# Reading a Nanobody Interface on a HicB Family Protein

The target is a HicB family protein from Candidatus Atribacteria bacterium HGW-Atribacteria-1, and the binder is a nanobody; residues are numbered sequentially along each chain.

Target sequence: MKKEMIYIILTYMINKEDKMFFAHCPELDIASQGETVEEANNNLKDAVILYLDTIEELGTREEIFKKRNIKIYHYKPKPTSRKINMPKSYNNFPFITQQAMSIT

Starting nanobody: QVQLQESGGGLVQAGGSLRLSCAASGSTSNIYATGWYRQAPGKEREFVAAILKSGITLYADSVKGRFTISRDNAKNTVYLQMNSLKPEDTAVYYCAVHLRGDGRYRYWGQGTQVTVSS

Predicted complex (target, then binder):
């Protein structure tokens, strides 16, 4: 018997400042950094996974998703790109991706 | 096994500061993340802050800008600096660790009481 799959869409923004890379997930307001794009991205993903597991375990996930306007999908959604207003401190447009993330 | 000892709790007036410590002992090499949680009487335990092995920090919205989590690797100790304390911060504060390889498994401390008087 298959378990019901639950998904959310998260945005990952990666920017370079000086010699460091900064990654941000605006939906959860989680940020990371690294000396490479890959390090910053992986650090961000690790932090996101920990946070999502924590709020599930504590039973606060629904309240937080509602407060942050995070839509829950009962099918794997197709992510869409969205334009995000950038702070003037960026040198270039950040690399922005969206991912459907299973949270079952 | 990992054992956690919280310390630094106490009674403080609103607007004051406290620094909590979470000292870890035992098999600490696989600690992936250390977090602080709190539980007020009659309420569910809630997330406060966490620091990952990578140095990334996470904060609950209710404490962001007021609390700072940090780590001293030489002492295997994680700190929670709590500034601008409010009566609603009154709770038992628990330290917890996630072990690498165990996924979502956590080890909990016994807790330390923080009381903020108005």
């Amino acid at each position: 018997m298959k378990k019901e799959m639950i998904y959310i869409i998260l945005t990952y923004m990666i920017n370079k400042e000086d010699k460091m890379f900064f990654a941000h997930c605006p939906e959860l307001d989680i940020a990371s950094q690294g000396e490479t794009v890959e390090e910053a991205n992986n650090n961000l993903k690790d932090a996101v996974i920990l946070y999502l597991d924590t709020i599930e375990e504590l039973g606060t996930r629904e309240e937080i998703f509602k407060k942050r306007n995070i839509k829950i999908y009962h099918y794997k959604p197709k992510p869409t790109s969205r334009k995000i207003n950038m702070p003037k401190s960026y040198n270039n447009f950040p690399f922005i991706t969206q991912q459907a993330m299973s949270i079952t | 096994q990992v054992q956690l000892q919280e310390s630094g709790g106490g009674l403080v007036q609103a607007g004051g500061s406290l620094r909590l410590s979470c000292a870890a002992s035992g098999s600490t090499s696989n600690i992936y993340a250390t977090g602080w949680y709190r539980q007020a009487p009659g309420k569910e335990r809630e997330f406060v802050a966490a620091i990952l092995k990578s140095g990334i920090t996470l904060y609950a919205d209710s404490v962001k800008g007021r609390f700072t989590i940090s780590r001293d690797n030489a002492k295997n100790t994680v700190y929670l600096q709590m500034n601008s304390l409010k009566p609603e911060d009154t709770a038992v504060y628990y330290c917890a660790v996630h072990l690498r390889g165990d996924g979502r498994y956590r080890y909990w401390g016994q807790g330390t009481q923080v009381t903020v008087s108005s």

Every structure and every binding outcome here is computed, not measured, and any of them may be mistaken.

## CDR1 and CDR3 beside the target helix

The starting design is the first parent, meaning the best design so far, against which each candidate is judged. What happens if A33G in CDR1 is combined with R104P in CDR3? The candidate is inferior by the score, so the parent stays. In the parent, Ala33 just grazes target Leu50, while Arg104 forms a salt bridge with target Glu56. The candidate's own contacts cannot be modelled reliably, but proline carries no charge, so losing that salt bridge is a likely part of the cost.

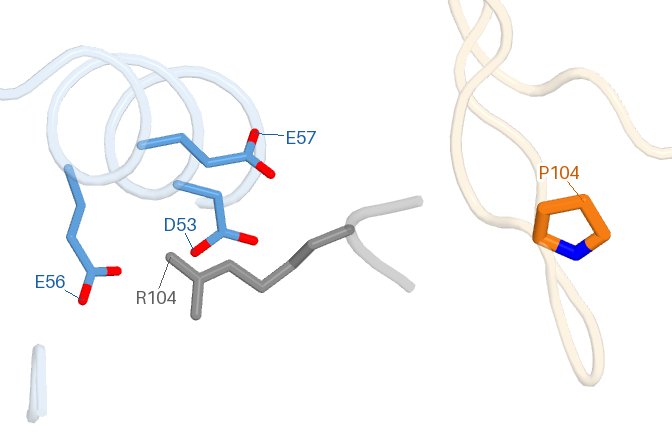
R104P, laid onto the earlier design's pose, near target Asp53, Glu56 and Glu57; the old side chain is gray, the new one orange and the target's residues blue. Dashes in these pictures mark polar contacts in a single prediction; the description keeps to bonds found in a majority of the models.

## CDR2 across strand and helix

Can a flat aromatic ring replace a branched aliphatic chain in CDR2? The next candidate carries L58F with S54N. It is predicted to bind far more weakly, and the parent is kept. Leu58 packs against target Ile30, on a strand, and Tyr51, on a helix; Ser54 only brushes Asn43. No trustworthy pose shows where the new side chains settle. Perhaps the bulkier, rigid phenylalanine fits poorly between strand and helix, though S54N may share the blame.

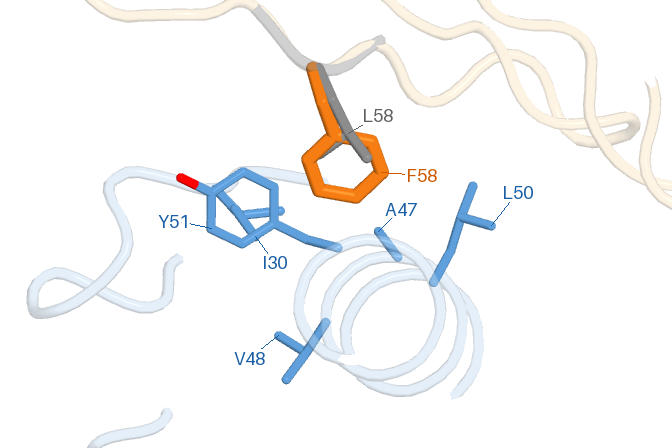
L58F, laid onto the earlier design's pose, with target Ile30, Ala47, Val48, Leu50 and Tyr51.

What if the same position becomes charged, with L58R, while its neighbor turns polar, with L52N? This candidate is predicted to be strongly deleterious, and the parent does not change. Leu52 normally packs on Asp46, Ala47 and Leu50 of the target helix, and Leu58 on Ile30 and Tyr51. Both edits replace greasy side chains with polar ones, which probably suits these largely nonpolar surroundings badly. The new contacts are too uncertain to describe.

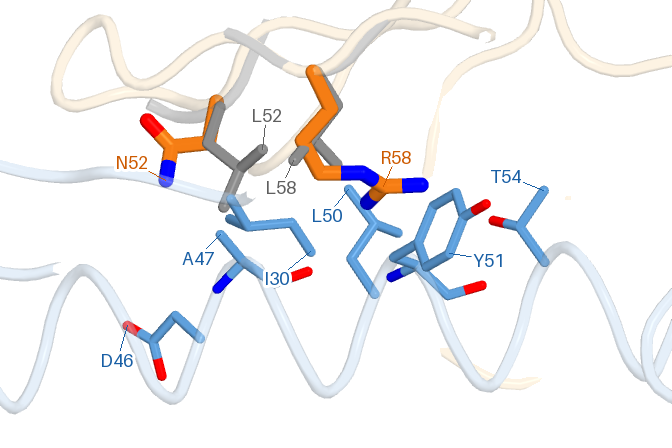
L58R and L52N, laid onto the earlier design's pose, with target Ile30, Asp46, Ala47, Leu50, Tyr51 and Thr54.

Is there room for more bulk in CDR1 and a negative charge in CDR2? The candidate joins A33L to S54D. By the model, it is much less likely to bind, and the parent stands. Before the edits, Ala33 lightly touches target Leu50 and Ser54 lightly touches Asn43. Leucine is larger than alanine and may crowd its spot, but without a dependable pose the damage cannot be divided between the two edits.

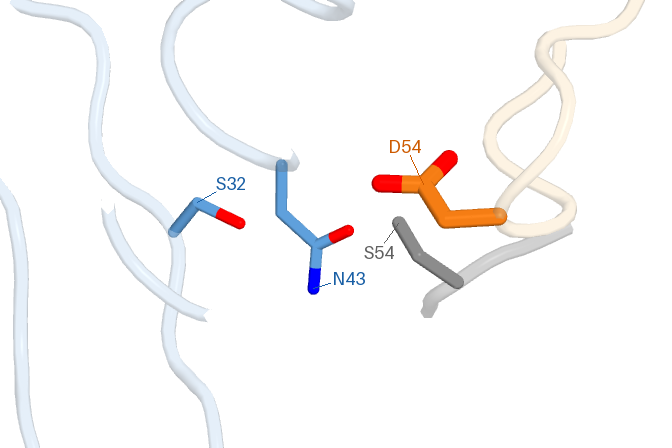
S54D in CDR2, with target Ser32 and Asn43.

## CDR3 over the helix

Does CDR3 need its histidine and its arginine? H98F and R106Q test both at once. The candidate is inferior by the score, and the parent remains. His98 packs on target Leu50, while Arg106 hydrogen-bonds to Thr54 and forms a salt bridge with Glu57. Glutamine is polar but uncharged, so it cannot keep that salt bridge, a plausible reason for the loss. What phenylalanine does at position 98 is left unresolved.

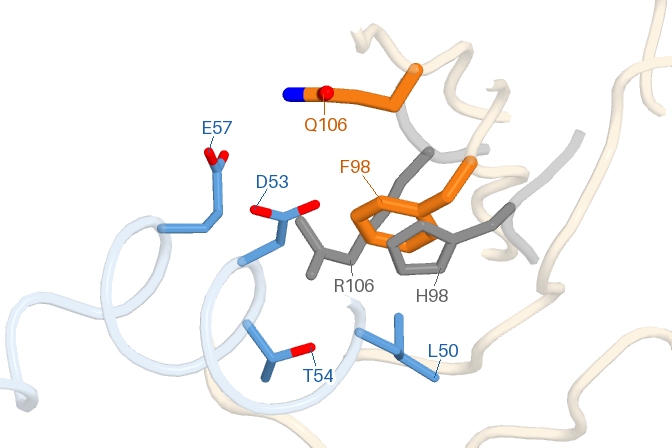
H98F and R106Q, with target Leu50, Asp53, Thr54 and Glu57.

## CDR2 position 58 and the CDR3 tip

How much can a small change of shape matter? One candidate pairs L58I with Y105E, in CDR3. It is superior by the score and becomes the new parent. Leu58 touches target Ile30 and Tyr51; Ile58 keeps both and adds Ala47. Isoleucine is as greasy as leucine but branches closer to the backbone, which may fill this spot better. Residue 105 has no steady target contact before or after, so the contacts say nothing about its share.

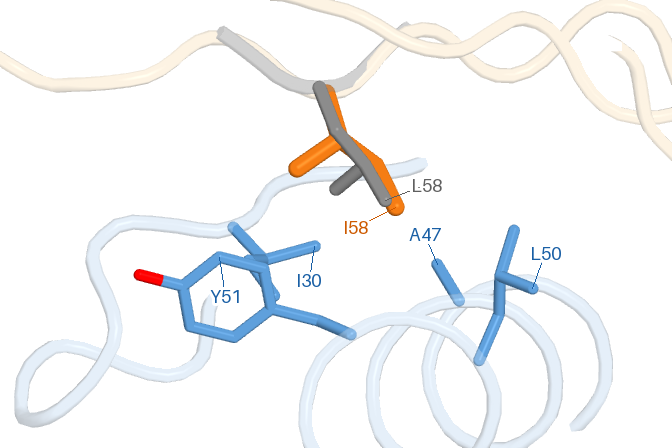
L58I, with target Ile30, Ala47, Leu50 and Tyr51.

## CDR1 and CDR3 revisited

Would a small polar residue at position 104 do, if A33G comes back alongside it as R104S? The candidate is predicted to be highly damaging, and the parent holds. In this parent, Arg104 no longer has a steady contact with the target, so a lost salt bridge cannot simply be blamed. Ala33 still touches Leu50 lightly. Glycine removes that small side chain and adds flexibility, which may hurt, but the contacts do not account for so large a drop.

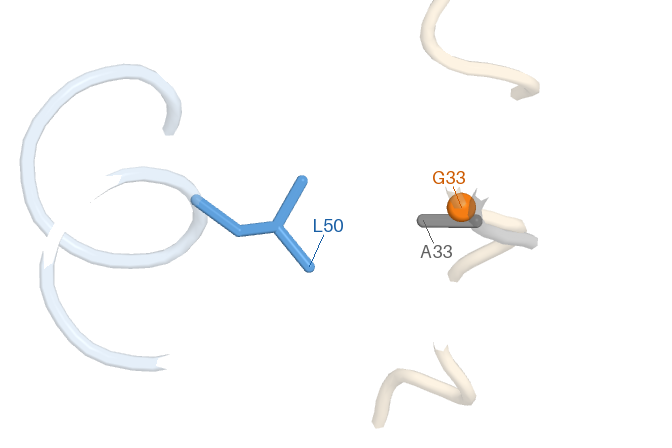
A33G in CDR1, with target Leu50.

## CDR2 position 56 at the strand edge

What does a greasy side chain gain beside a target serine, and what might a polar one do there instead? The candidate makes I56T, with G103V in CDR3. It is predicted to bind far more tightly and becomes the new parent. Ile56 packs on target Ser32 and Asn43; Thr56 is smaller and packs on Ser32 alone. Fewer contacts, then, yet a better prediction: threonine's polarity may suit these polar neighbors. Gly103 grazes Asp53, whereas Val103 has no steady contact, so its contribution stays open.

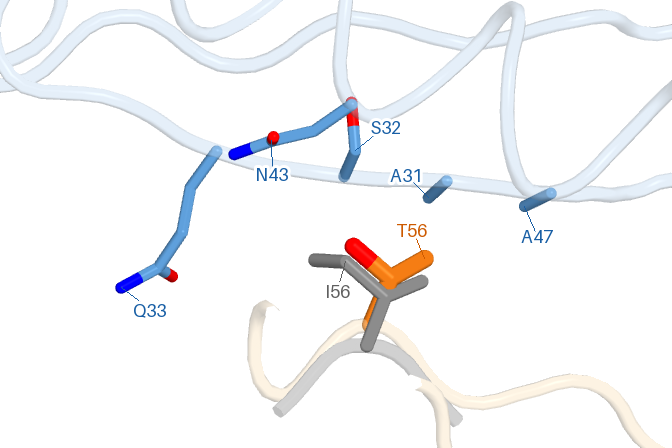
I56T, with target Ala31, Ser32, Gln33, Asn43 and Ala47.

## CDR1 and CDR3 away from the target

What about residues that do not meet the target at all? T28I in CDR1 and L99F in CDR3 make up the next candidate. It is predicted to be neutral, with about the same score, and the parent is retained. Neither position has a steady target contact before or after its edit. Exchanging one side chain for a greasier one, and another for an aromatic one, has little to act on here.

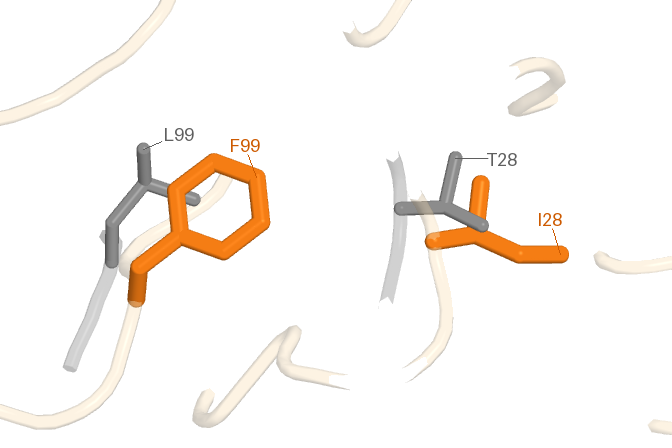
T28I and L99F, with no target residue close enough to be drawn.

## CDR1 position 32 and CDR2 position 56

Can Tyr32 shrink, and can Thr56 swap its hydroxyl for a methyl group? Y32S and T56V ask both. The candidate is much less likely to bind, by the model, and the parent keeps its place. Tyr32 packs on target Leu50, and Thr56 on Ser32. Serine lacks the aromatic ring that covers Leu50, while valine is close to threonine in size but not polar. Either loss could matter; with no reliable new pose, they cannot be separated.

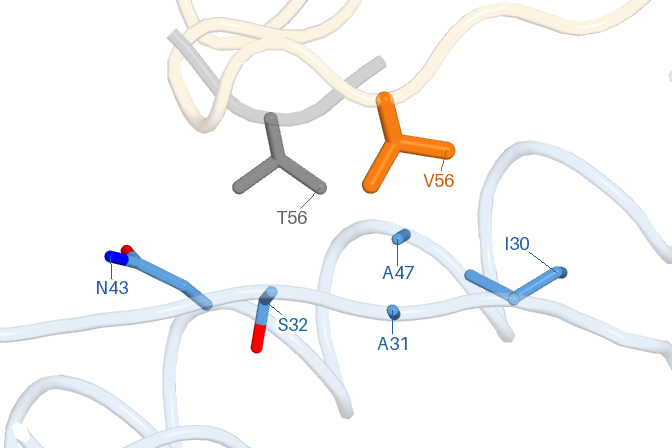
T56V, with target Ile30, Ala31, Ser32, Asn43 and Ala47.

## CDR2 position 58 and its partners

Will a long, flexible side chain serve at position 58? The candidate combines I58M with V103G, returning residue 103 to glycine. It is far inferior by the score, and the parent carries on. Ile58 packs on target Ile30, Ala47 and Tyr51; Met58 holds the first two but exchanges Tyr51 for Leu50. Gly103 again grazes Asp53 and now Leu50 too. Methionine's extra flexibility may cost something, but losing Val103 could count as well.

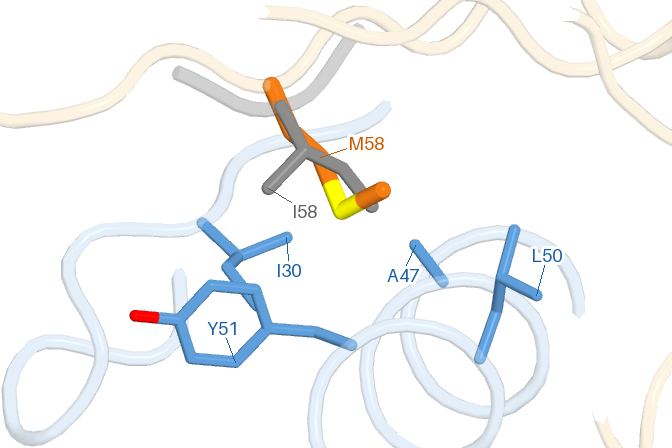
I58M, with target Ile30, Ala47, Leu50 and Tyr51.

If the contacts survive, does the predicted binding survive too? L52Q and R106K put that to the test. The candidate is predicted to be strongly deleterious, and the parent stays. Gln52 still packs on target Asp46, Ala47 and Leu50, and its side chain even gains hydrogen bonds to the backbone of Asp46 and Ala47. Lys106 keeps the salt bridge with Glu57, and Ile58 adds contact with Leu50. These contacts do not explain the fall; burying a polar glutamine may carry a cost they do not show.

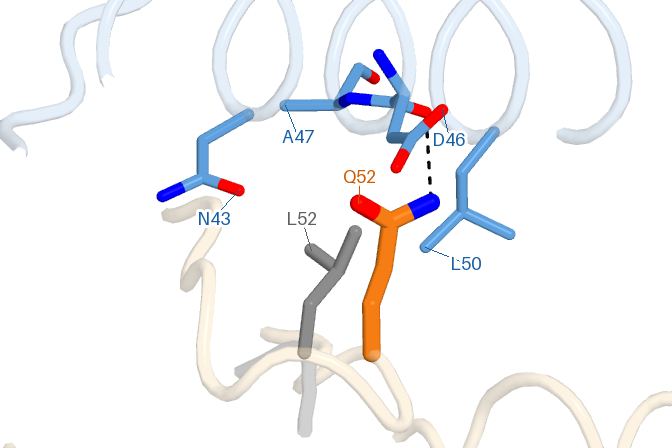
L52Q, with target Asn43, Asp46, Ala47 and Leu50.

What if position 58 goes back to leucine, by I58L, while S54P stiffens the loop? The candidate is predicted to bind far more weakly, so the parent is unchanged. Ile58 contacts target Ile30, Ala47 and Tyr51, and Ser54 brushes Asn43. Proline restricts the backbone and may disturb CDR2, although the return to leucine could also contribute. The model gives no firm picture of the new contacts.

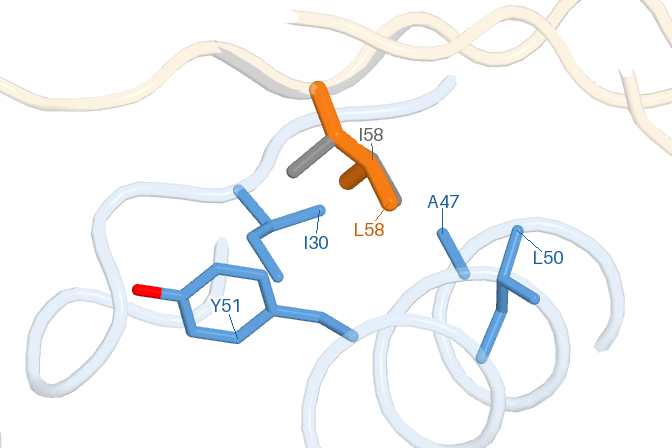
I58L, laid onto the earlier design's pose, with target Ile30, Ala47, Leu50 and Tyr51.

Could a negative charge work at position 58 if Arg106 becomes aromatic? That is I58E with R106F. The candidate is predicted to be severely damaging, and the parent persists. Glutamate is a poor match for the greasy surroundings of Ile30, Ala47 and Tyr51, and phenylalanine cannot form the salt bridge that Arg106 makes with target Glu57. Both are reasonable suspects, but no dependable pose confirms either.

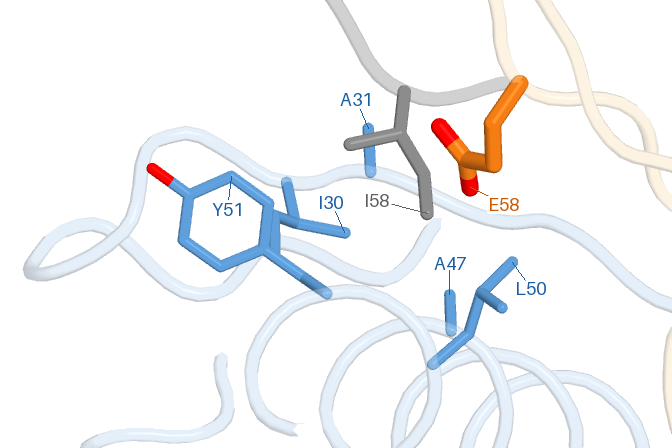
I58E, with target Ile30, Ala31, Ala47, Leu50 and Tyr51.

## CDR1 position 33 and CDR3 position 106

Can an arginine be moved rather than lost? A33R adds one in CDR1 while R106T removes one from CDR3. By the score, this candidate is far inferior, and the parent remains in place. Ala33 lightly touches target Leu50, and Arg106 pairs with Glu57. Threonine has no charge to hold that pairing, and the much larger Arg33 may not fit where alanine sat. Its new contacts, if any, are unclear.

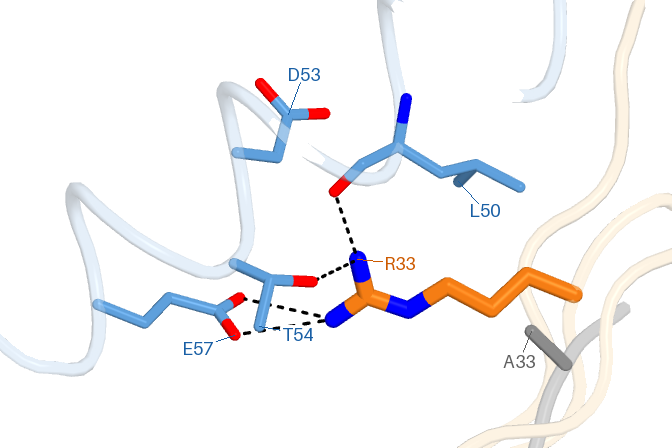
A33R, with target Leu50, Asp53, Thr54 and Glu57.

## CDR2 and CDR1 together

Do larger side chains reach more of the target? T56L and I58Y offer bulk at two CDR2 positions. The candidate is much less likely to bind, by the model, and the parent is kept. Leu56 does touch more, packing on Ser32, Gln33 and Asn43. Tyr58 packs on Ala47 and its side chain hydrogen-bonds to the backbone of Ala31, but contact with Ile30 and Tyr51 goes. The whole pose shifts: Tyr32 gains Asp46, Ile49 and Asp53, while Tyr37 loses Leu58, Phe47 loses Tyr51 and Asp61 loses Arg68. The added bulk probably forces this shift.

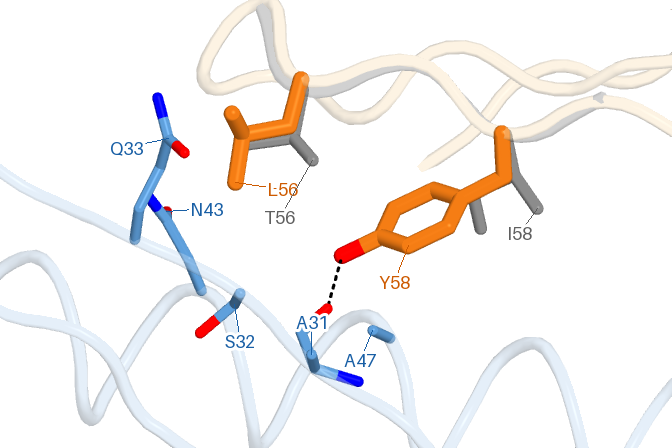
I58Y and T56L, the old binder laid onto the new pose, with target Ala31, Ser32, Gln33, Asn43 and Ala47.

What if Tyr32 becomes aliphatic while position 56 returns to isoleucine? The candidate holds Y32L and T56I. It is predicted to be highly deleterious, and the parent stands. Tyr32 packs on target Leu50, and Thr56 on Ser32. Leucine is greasy but not aromatic, and isoleucine gives up threonine's polarity, so either edit may weaken the fit. The modelled contacts are too unsure to say which.

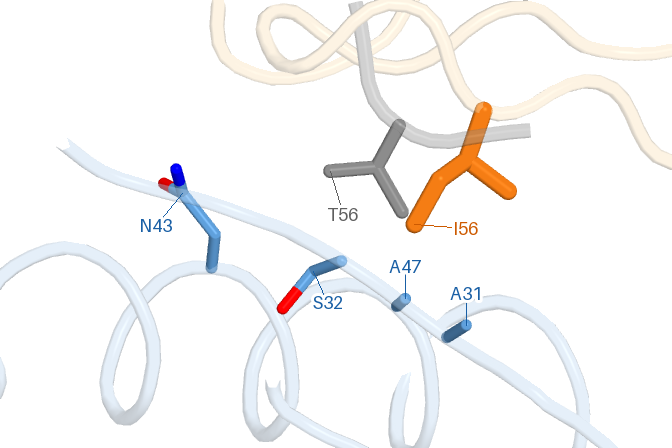
T56I, with target Ala31, Ser32, Asn43 and Ala47.

## The whole interface

The overall best is therefore the parent carrying L58I, Y105E, I56T and G103V. It is far superior to the starting design by the score, and its predicted interface is held with moderate confidence.

Final nanobody: QVQLQESGGGLVQAGGSLRLSCAASGSTSNIYATGWYRQAPGKEREFVAAILKSGTTIYADSVKGRFTISRDNAKNTVYLQMNSLKPEDTAVYYCAVHLRGDVRERYWGQGTQVTVSS

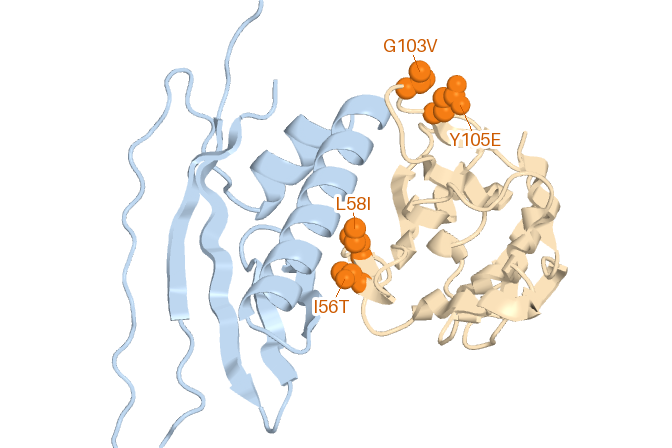
The whole final complex, target pale blue and binder pale orange, with the side chains that differ from the start as orange spheres.

## What this target wants from a binder

The predictions favor a greasy CDR2 center. Position 58 faces target Ile30, Ala47 and Tyr51, and isoleucine is the preferred choice: candidates with phenylalanine, arginine, methionine, leucine, glutamate or tyrosine there all fare worse than their parents. Leucine at 52, against Asp46, Ala47 and Leu50, also looks worth keeping, since those with asparagine or glutamine fall. At position 56, beside Ser32, small and polar threonine is favored over valine, leucine or isoleucine.

Around Leu50, the predictions favor keeping Tyr32, Ala33 and His98. In CDR3, Arg106 opposite Glu57 is the charge to preserve; lysine keeps the salt bridge, yet its candidate still falls, alongside L52Q. Framework residues Tyr37, Phe47, Asp61 and Lys64 complete the modelled interface but are never edited, so their importance is untested.

What to avoid, then, is charge or excess bulk at position 58, polar replacements at 52, and loss of positive charge at 106. Nearly every lesson keeps a doubt, because the edits always come in pairs and no candidate isolates one. That applies to the gains as well: Y105E and G103V may help, but their contacts do not show how. And a longer list of contacts is no guarantee of tighter predicted binding.